The target is a type II toxin-antitoxin system RelE/ParE family toxin from Candidatus Uhrbacteria, possibly a single domain of it: MFQVFISDDAGEFVRSLPKDAREKMKDIFRALQFYPQTKHLRMKKLTGQEVFRIRVGRYRILCEIDGKMCRIDINAINDRKDVYR

The starting binder is a 115-residue nanobody: QVQLVESGGALVQPGGSLRLSCAASGFTVSKKNMRWYRQAPGKEREWVAGMYPKNNTTSYEDSVKGRFTISRDDARNTVYLQMNSLKPEDTAVYYCNVIIGTIYWGQGTQVTVSS

Co-folded model of the target and the binder:
């Protein structure tokens, strides 16, 4: 089972969300503990990187997954309109 | 604002050692996950090592485990990769990265291991 670590930046973002969006984010973080059994999540690995993007409505989660340490690091959460490639 | 500058790459003989530096500005390295990647000619960029301050953990790709050590100097806001027992297959451009809203990469530093 994977440990999910939430960065200070991501945690601050989640605390600023409306209650329903905040609860949805917590559900996503709980589901990630069962990675790779996460087919219900809209996950995409970014090409040439060990970074995954998860789409949650208008928001995007950027996370790093280390299968050897069984850890997931939630590094950033952004509004979809504010993210550039 | 956020900037990463790698240095320390050189030509070295097999069995030699190098220390790479990743000087950071615009954020505090002790507060962020920092990772080293490398890209050999004709290959995809691959993860090498990571430093995860929240639980004071480091992690390494299998082929470098025991030979490479990631560390940091908080006073200089710099992350290091100490590379020992270097092999020709370690030849690559080495990059550090950080994720703060988006992914930031340095420009890389070339390590060449050749006799």
């Amino acid at each position: 089972m994977f440990q999910v670590f939430i960065s200070d930046d991501a945690g601050e973002f989640v605390r600023s969300l409306p209650k329903d969006a905040r609860e949805k984010m917590k559900d996503i973080f709980r589901a990630l503990q069962f990675y790779p059994q996460t087919k219900h999540l809209r996950m995409k690995k970014l090409t040439g990187q060990e970074v995954f993007r998860i789409r949650v409505g208008r928001y995007r989660i950027l996370c790093e997954i280390d299968g050897k340490m069984c850890r997931i690091d939630i590094n950033a959460i952004n509004d979809r309109k504010d993210v550039y490639r | 604002q956020v900037q990463l500058v790698e240095s320390g790459g050189a030509l070295v003989q097999p069995g030699g050692s190098l220390r790479l530096s990743c000087a950071a500005s615009g954020f505090t390295v002790s507060k962020k996950n920092m990772r080293w990647y490398r890209q050999a000619p004709g290959k995809e960029r691959e993860w090498v090592a990571g430093m995860y301050p929240k639980n004071n953990t480091t992690s390494y790709e299998d082929s470098v485990k025991g030979r490479f050590t990631i560390s940091r100097d908080d006073a200089r806001n710099t992350v290091y990769l100490q590379m020992n027992s270097l092999k020709p297959e370690d030849t690559a451009v080495y990059y550090c990265n950080v994720i703060i809203g988006t992914i930031y990469w340095g420009q890389g530093t070339q390590v060449t291991v050749s006799s």

The site centres on the target's strands, including Phe5, Val51, Glu64, Asp66, Arg71, Asp73 and Asn75. Around them lie helical Asp8 and Asp9 and loop residues such as Leu46, Lys68 and Met69. Numbering is sequential along each chain and follows no antibody scheme.

All structures and binding effects here are computed predictions, not experimental measurements. Each candidate mutates the incumbent, the best binder so far, and is compared with it. The first incumbent is the starting nanobody, which has no reliably modelled pose.

## Tyr52Glu/Thr57Val

Two CDR2 residues change together, neither with known contacts. The candidate ranks lower and is dropped. Its pose is also uncertain, so neither the added charge nor the lost threonine hydroxyl can be singled out.

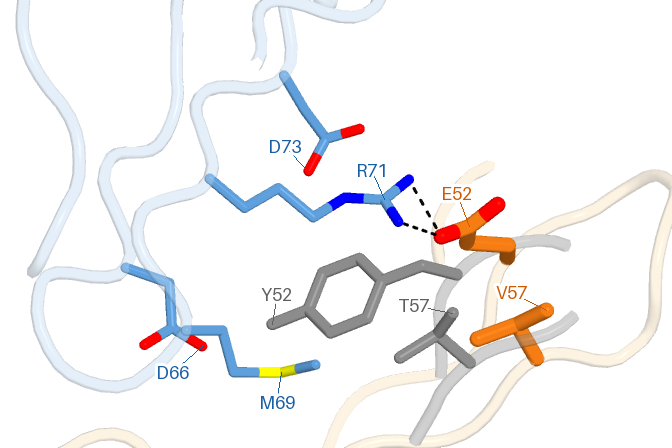
Tyr52Glu/Thr57Val with target Asp66, Met69, Arg71 and Asp73, showing old side chains in gray, new ones in orange and target residues in blue. Only one of the repeated predictions is pictured each time, with dashes for its possible hydrogen bonds; the text goes by what most predictions agree on, which may be fewer bonds.

## Ser59Asp

A CDR2 serine with no assignable partner becomes acidic. This is predicted to weaken binding. The pose stays unresolved, though extra negative charge may suit this carboxylate-rich site poorly.

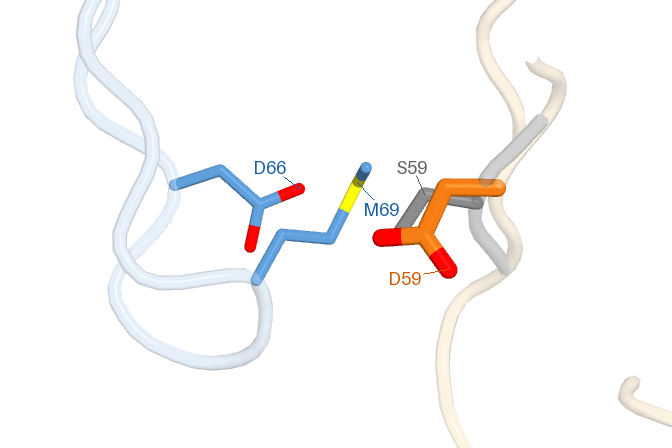
Ser59Asp with target Asp66 and Met69.

## Tyr52Ala/Ile103Val

One side chain shrinks in CDR2 and another in CDR3, both without established contacts. The result is a predicted loss, and there is no dependable structure to apportion it.

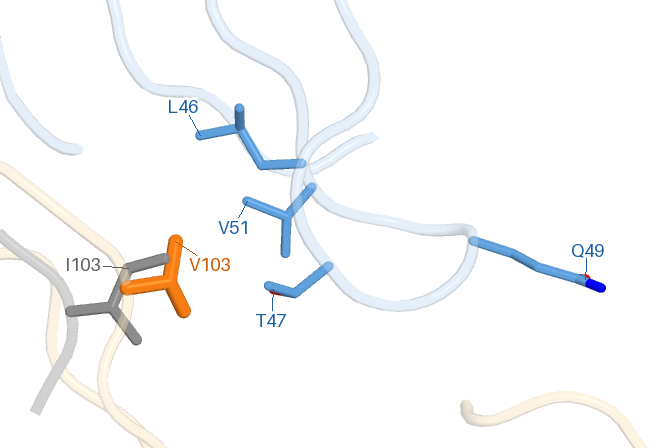
Ile103Val with target Leu46, Thr47, Gln49 and Val51.

## Arg35Glu/Gly101Asn

This candidate reverses a charge in CDR1 and adds a side chain in CDR3, where the original contacts are unknown. It ranks lower. Its placement remains uncertain, and either mutation could be responsible.

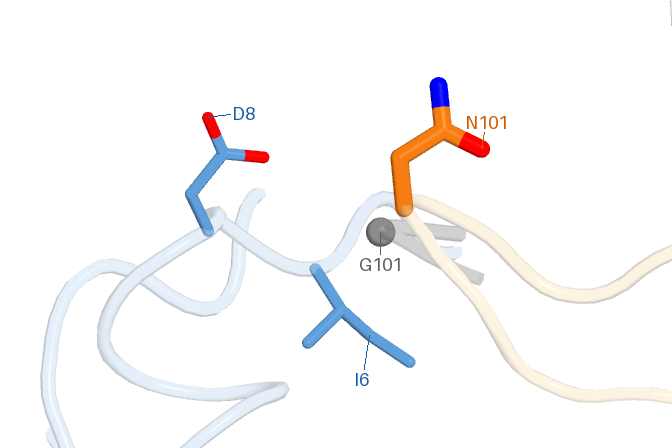
Gly101Asn with target Ile6 and Asp8, the old binder superposed on the new pose.

## Ile99Met

A branched CDR3 residue, its partners undetermined, gives way to a flexible one of similar size. Predicted binding is essentially unchanged. No clear pose emerges, and the starting nanobody remains the incumbent.

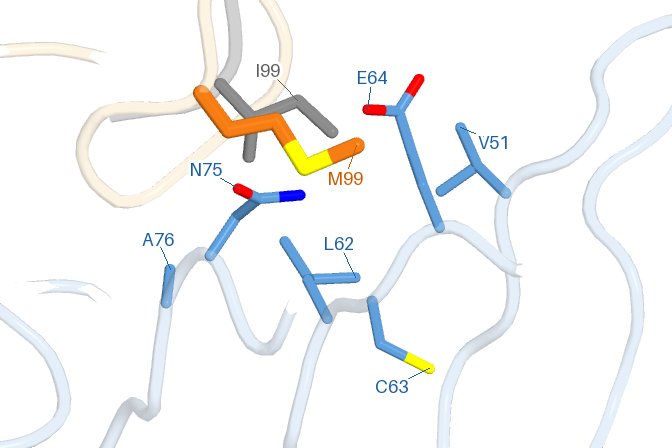
Ile99Met with target Val51, Leu62, Glu64 and Asn75.

## Arg35His

Arg35 in CDR1, with no defined contacts, becomes histidine. The predicted gain is large, and the candidate becomes the incumbent.

A credible pose now appears, with His35 hydrogen bonding to target Glu64 and packing against it. Arginine could also pair with glutamate, so charge alone is an unlikely explanation. The compact ring probably fits where the long side chain does not, while still offering a hydrogen-bond donor.

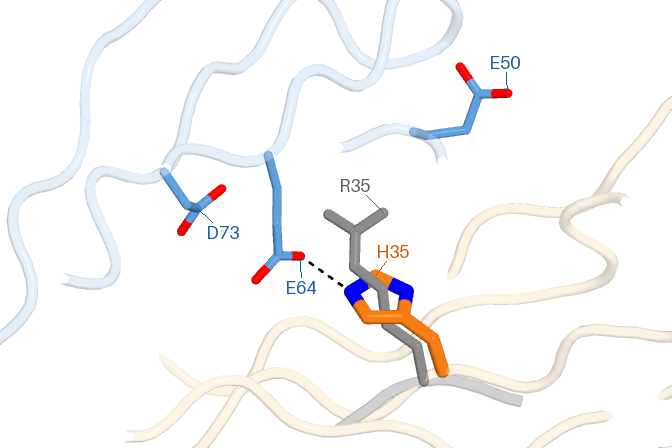
Arg35His with target Glu50, Glu64 and Asp73.

## Ile100Val

Ile100 in CDR3 only grazes target Asp9. Shortening it to valine is predicted to strengthen binding, and the mutation is kept.

Val100 makes no persistent target contact, but binder Asn33 gains a hydrogen bond to target Glu64. The benefit may be indirect, with the smaller side chain letting neighbouring CDR1 settle closer.

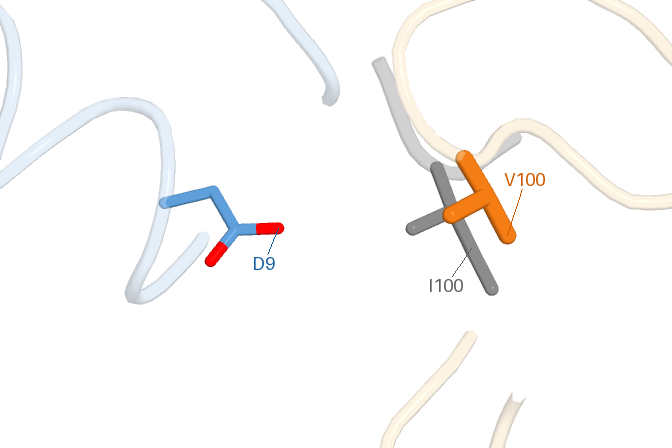
Ile100Val with target Asp9.

## Lys32Tyr/Asn56Thr

Lys32 in CDR1 forms a salt bridge with target Asp9, while Asn56 in CDR2 has no lasting contact. The double mutant ranks higher and takes over as incumbent.

Tyr32 both hydrogen bonds to Asp9 and packs against it, Thr56 stays off the target, and binder Lys54 gains a backbone hydrogen bond with target Arg71. A ring offering both surface and a donor may outweigh a salt bridge, but an indirect contribution from Thr56 cannot be excluded.

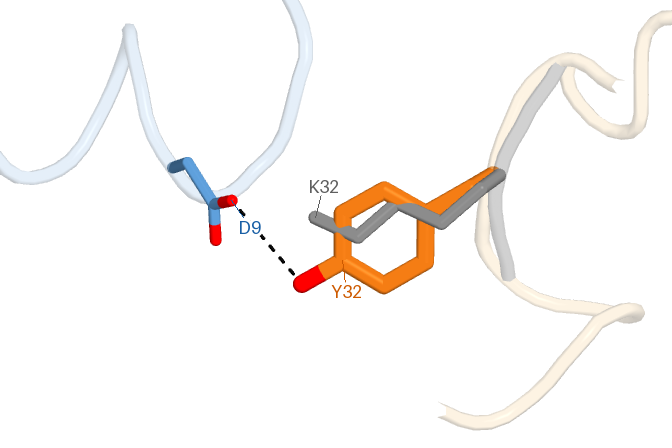
Lys32Tyr with target Asp9.

## Thr28Ile

Thr28 in CDR1 makes no consistent contact with the target. With isoleucine there, the candidate ranks about level and is not adopted. Ile28 is equally uninvolved, so its hydrophobic surface presumably has nothing to bury against.

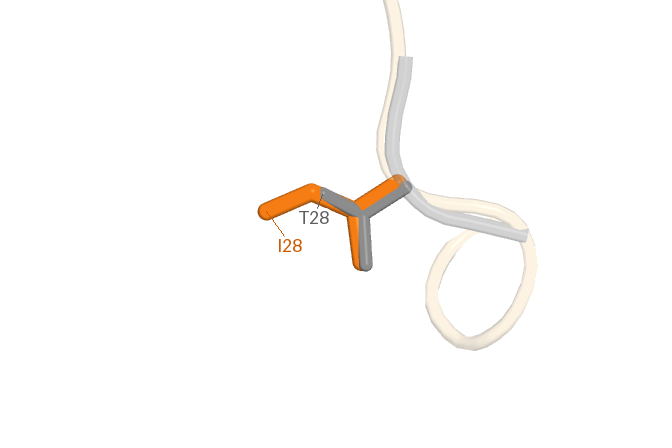
Thr28Ile, with no target residue near enough to draw.

## Ile99Phe

Ile99 in CDR3 packs against target Val51, Glu64 and Asn75. Phenylalanine here brings a large predicted loss.

The ring keeps those partners, reaches target Leu62 and Cys63, and gains a backbone hydrogen bond with Asn75. Binder Asn33 and Ile103 also add packing. However, binder Tyr32 and His35 stop packing on target Asp9 and Glu64, and binder Tyr37 loses its hydrogen bond to the backbone of target Glu50. The rigid ring probably displaces its neighbours, so local gains come at the expense of the wider fit.

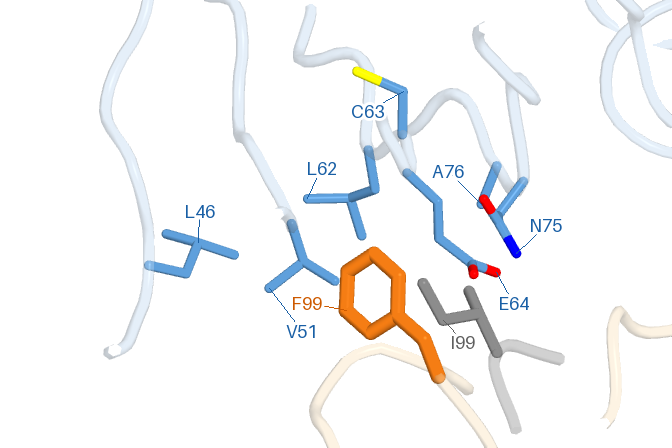
Ile99Phe with target Val51, Leu62, Cys63, Glu64 and Asn75.

## Ser59Leu

Ser59 in CDR2 hydrogen bonds to target Asp66 and rests against target Met69. The leucine variant ranks lower.

Leu59 packs on both but cannot make the hydrogen bond. Binder Tyr52 also loses hold of Asp66, and binder Thr57 of Met69, although binder Ile103 gains packing on target Gln49. A small hydroxyl-bearing residue seems to serve both Asp66 and its own neighbours better.

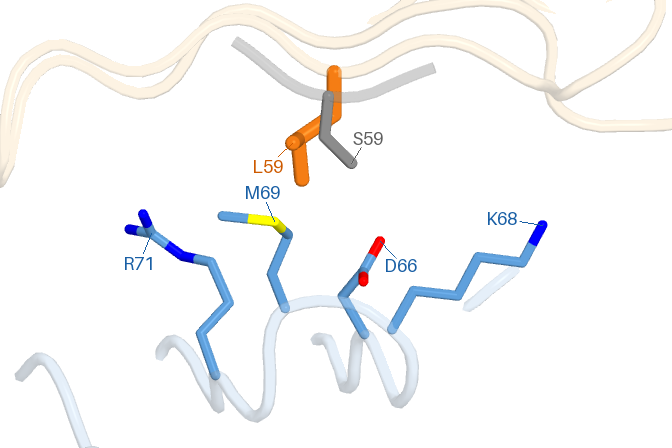
Ser59Leu with target Asp66, Lys68, Met69 and Arg71.

## Asn55Leu

Asn55 in CDR2 lies against target Phe5. Substituting leucine is predicted to weaken binding. Leu55 still packs on Phe5, but binder Lys54 loses contact with target Ser7. Asparagine may support a loop shape that positions Lys54, which a more hydrophobic partner for Phe5 does not make up for.

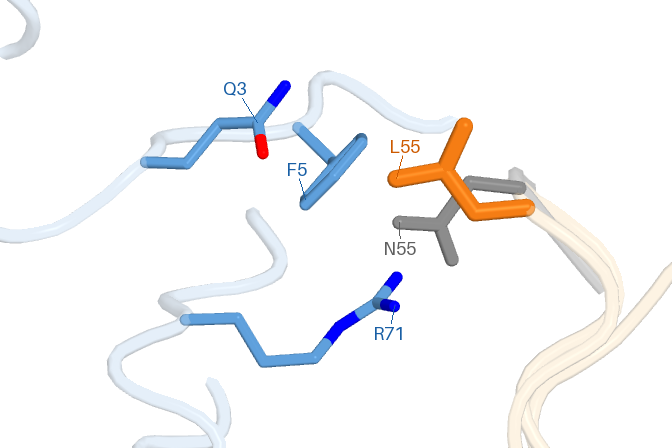
Asn55Leu with target Gln3, Phe5 and Arg71.

## Ile103Tyr

Ile103 in CDR3 lightly brushes target Leu46, Gln49, Val51 and Leu62. With tyrosine in its place, the candidate ranks far lower. Tyr103 packs only on Leu46. The ring may be too bulky for this mostly aliphatic patch, but the contacts do not account for so large a drop.

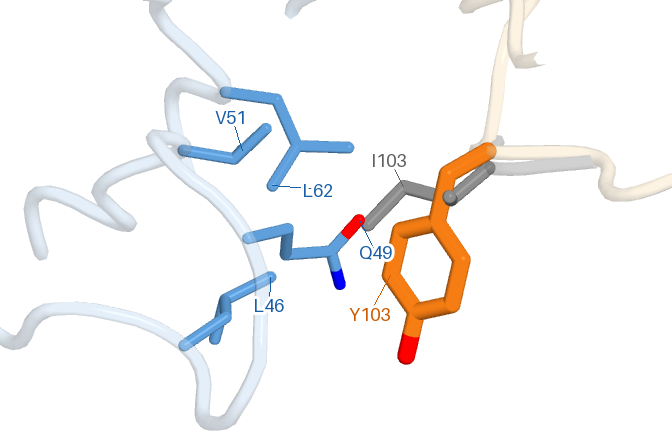
Ile103Tyr with target Leu46, Gln49, Val51 and Leu62.

## Thr57Arg/Ser59Asp

Both CDR2 residues pack on target Met69, and Ser59 also hydrogen bonds to target Asp66. Charging the pair is predicted to weaken binding sharply, and the pose is no longer reliable. Repulsion between binder Asp59 and Asp66 would fit the earlier result for Ser59Asp alone, although the share due to Arg57 is unknown.

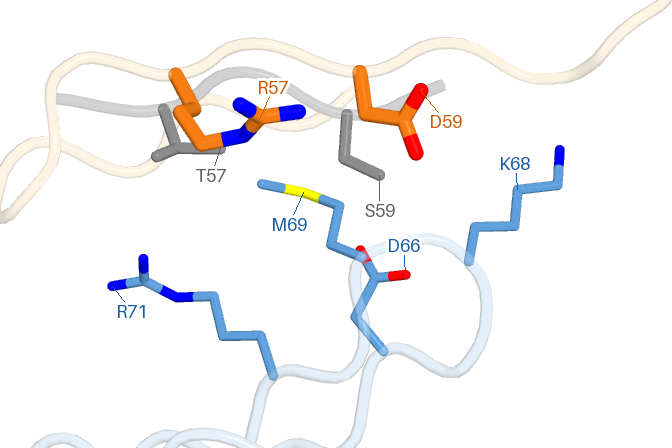
Thr57Arg/Ser59Asp with target Asp66, Lys68, Met69 and Arg71.

## Ile99His

Histidine replaces the CDR3 isoleucine that sits against target Val51, Glu64 and Asn75. A large predicted loss follows, and the binder can no longer be placed with confidence. Both rings tried here fare badly, whereas methionine was neutral in the poorly posed starting design. This suggests a preference for a non-aromatic hydrophobic side chain.

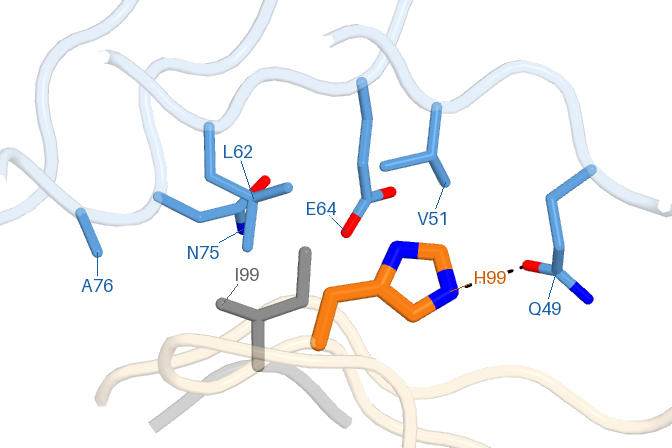
Ile99His with target Val51, Leu62, Glu64 and Asn75.

## Tyr52Asp

Tyr52 in CDR2 hydrogen bonds to target Asp66 and packs on it and on target Arg71. The aspartate variant ranks far lower and has no trustworthy pose. It presumably forfeits the ring's packing while bringing negative charge near Asp66. The earlier candidates with glutamate or alanine here agree, though each carried a second mutation.

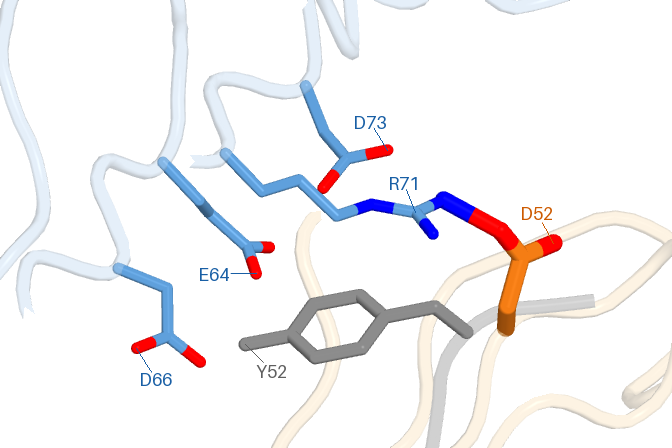
Tyr52Asp with target Glu64, Asp66, Arg71 and Asp73.

## Ser59Met

Methionine replaces the CDR2 serine that hydrogen bonds to target Asp66 and touches target Met69. Binding is predicted to weaken greatly.

Met59 retains only the Met69 packing. Binder Tyr52 again loses its Asp66 contacts, and framework Arg45 leaves target Gly48. As with leucine, a larger nonpolar residue appears to undo both hydrogen bonds to Asp66.

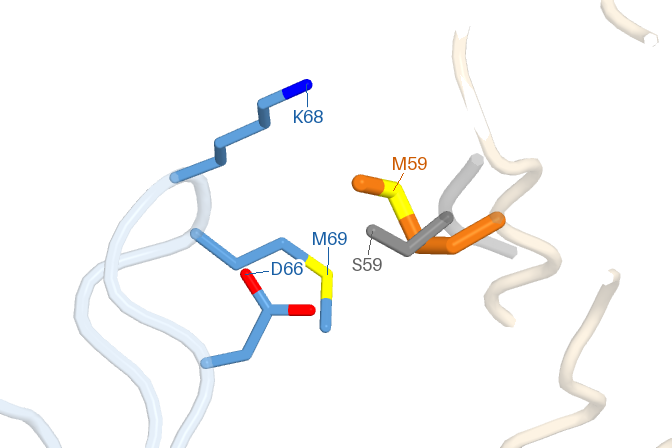
Ser59Met with target Asp66, Lys68 and Met69.

## Asn55Gly

This mutation removes the CDR2 side chain that packs on target Phe5. The outcome is a predicted loss.

Gly55 has no stable contact, and binder Lys54 loses its packing on target Phe5 and Ser7 and its backbone hydrogen bond with target Arg71. Binder Tyr52 picks up packing on target Asp73. Both replacements of Asn55 thus disturb Lys54, supporting a role in shaping the loop.

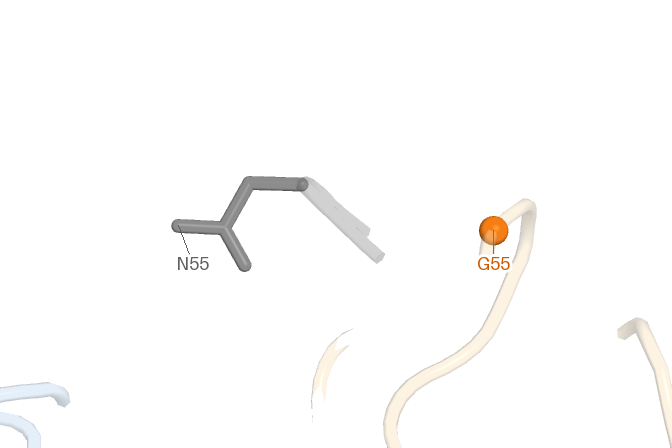
Asn55Gly, the old binder superposed on the new pose, with no target residue near enough to draw.

## Tyr52Phe/Lys54Asn

In CDR2, Tyr52 hydrogen bonds to target Asp66 and packs on it and target Arg71. Lys54 lies along target Phe5, Ile6 and Ser7, forms a salt bridge with target Asp8 and has a backbone hydrogen bond with Arg71. The double mutant ranks much lower.

Phe52 keeps its packing and adds target Asp73, but lacks the hydroxyl for Asp66. Asn54 makes no sustained contact, while binder Asn55 and Ser59 lose their packing on target Phe5 and Met69. Both mutations remove plausible anchors, and their effects cannot be separated.

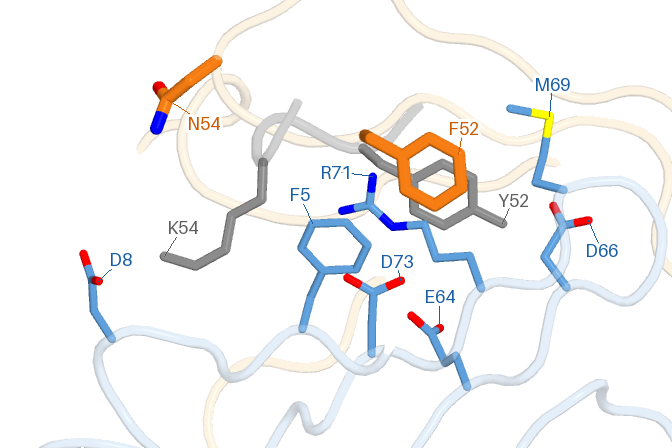
Tyr52Phe/Lys54Asn with target Phe5, Asp8, Asp66, Arg71 and Asp73.

## The resulting design

The best design carries Lys32Tyr/Arg35His/Asn56Thr/Ile100Val. It ranks far higher than the start and has a confidently modelled interface.

Its sequence is: QVQLVESGGALVQPGGSLRLSCAASGFTVSKYNMHWYRQAPGKEREWVAGMYPKNTTTSYEDSVKGRFTISRDDARNTVYLQMNSLKPEDTAVYYCNVIVGTIYWGQGTQVTVSS

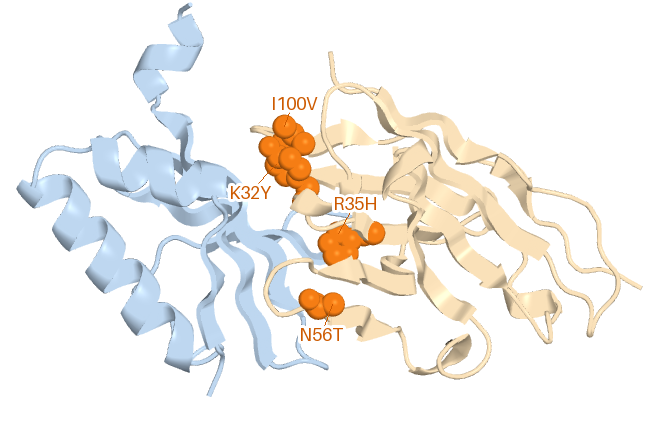
The whole complex, with the target in pale blue, the binder in pale orange and side chains that differ from the start as orange spheres.

## What the target wants

The predictions favor compact or neutral hydrogen-bond donors facing the target's central carboxylates. Binder His35, the one mutation giving a large predicted gain, engages target Glu64, and binder Asn33 bonds to target Glu64 and Asp73. Binder Tyr52 and Ser59 share target Asp66, a pairing that appears to need an aromatic hydroxyl at 52 and a small one at 59. Binder Tyr32 meets target Asp9, though it was tested only alongside Thr56.

Binder Lys54, apparently supported by Asn55, supplies length and positive charge along target Phe5 to Asp8. In CDR3, the predictions favor modest aliphatic residues: isoleucine at 99 and 103, and valine at 100. Framework Tyr37, Arg45, Trp47 and Trp105 cover target Gly48 to Glu50, and framework Asp62 pairs with target Lys68, but none was varied.

The changes to avoid are acids at binder positions 52 and 59, nonpolar bulk at 59, rings at 99 and 103, and leucine or glycine at 55. Extra contacts at one residue are not favored when they cost the surrounding hydrogen bonds.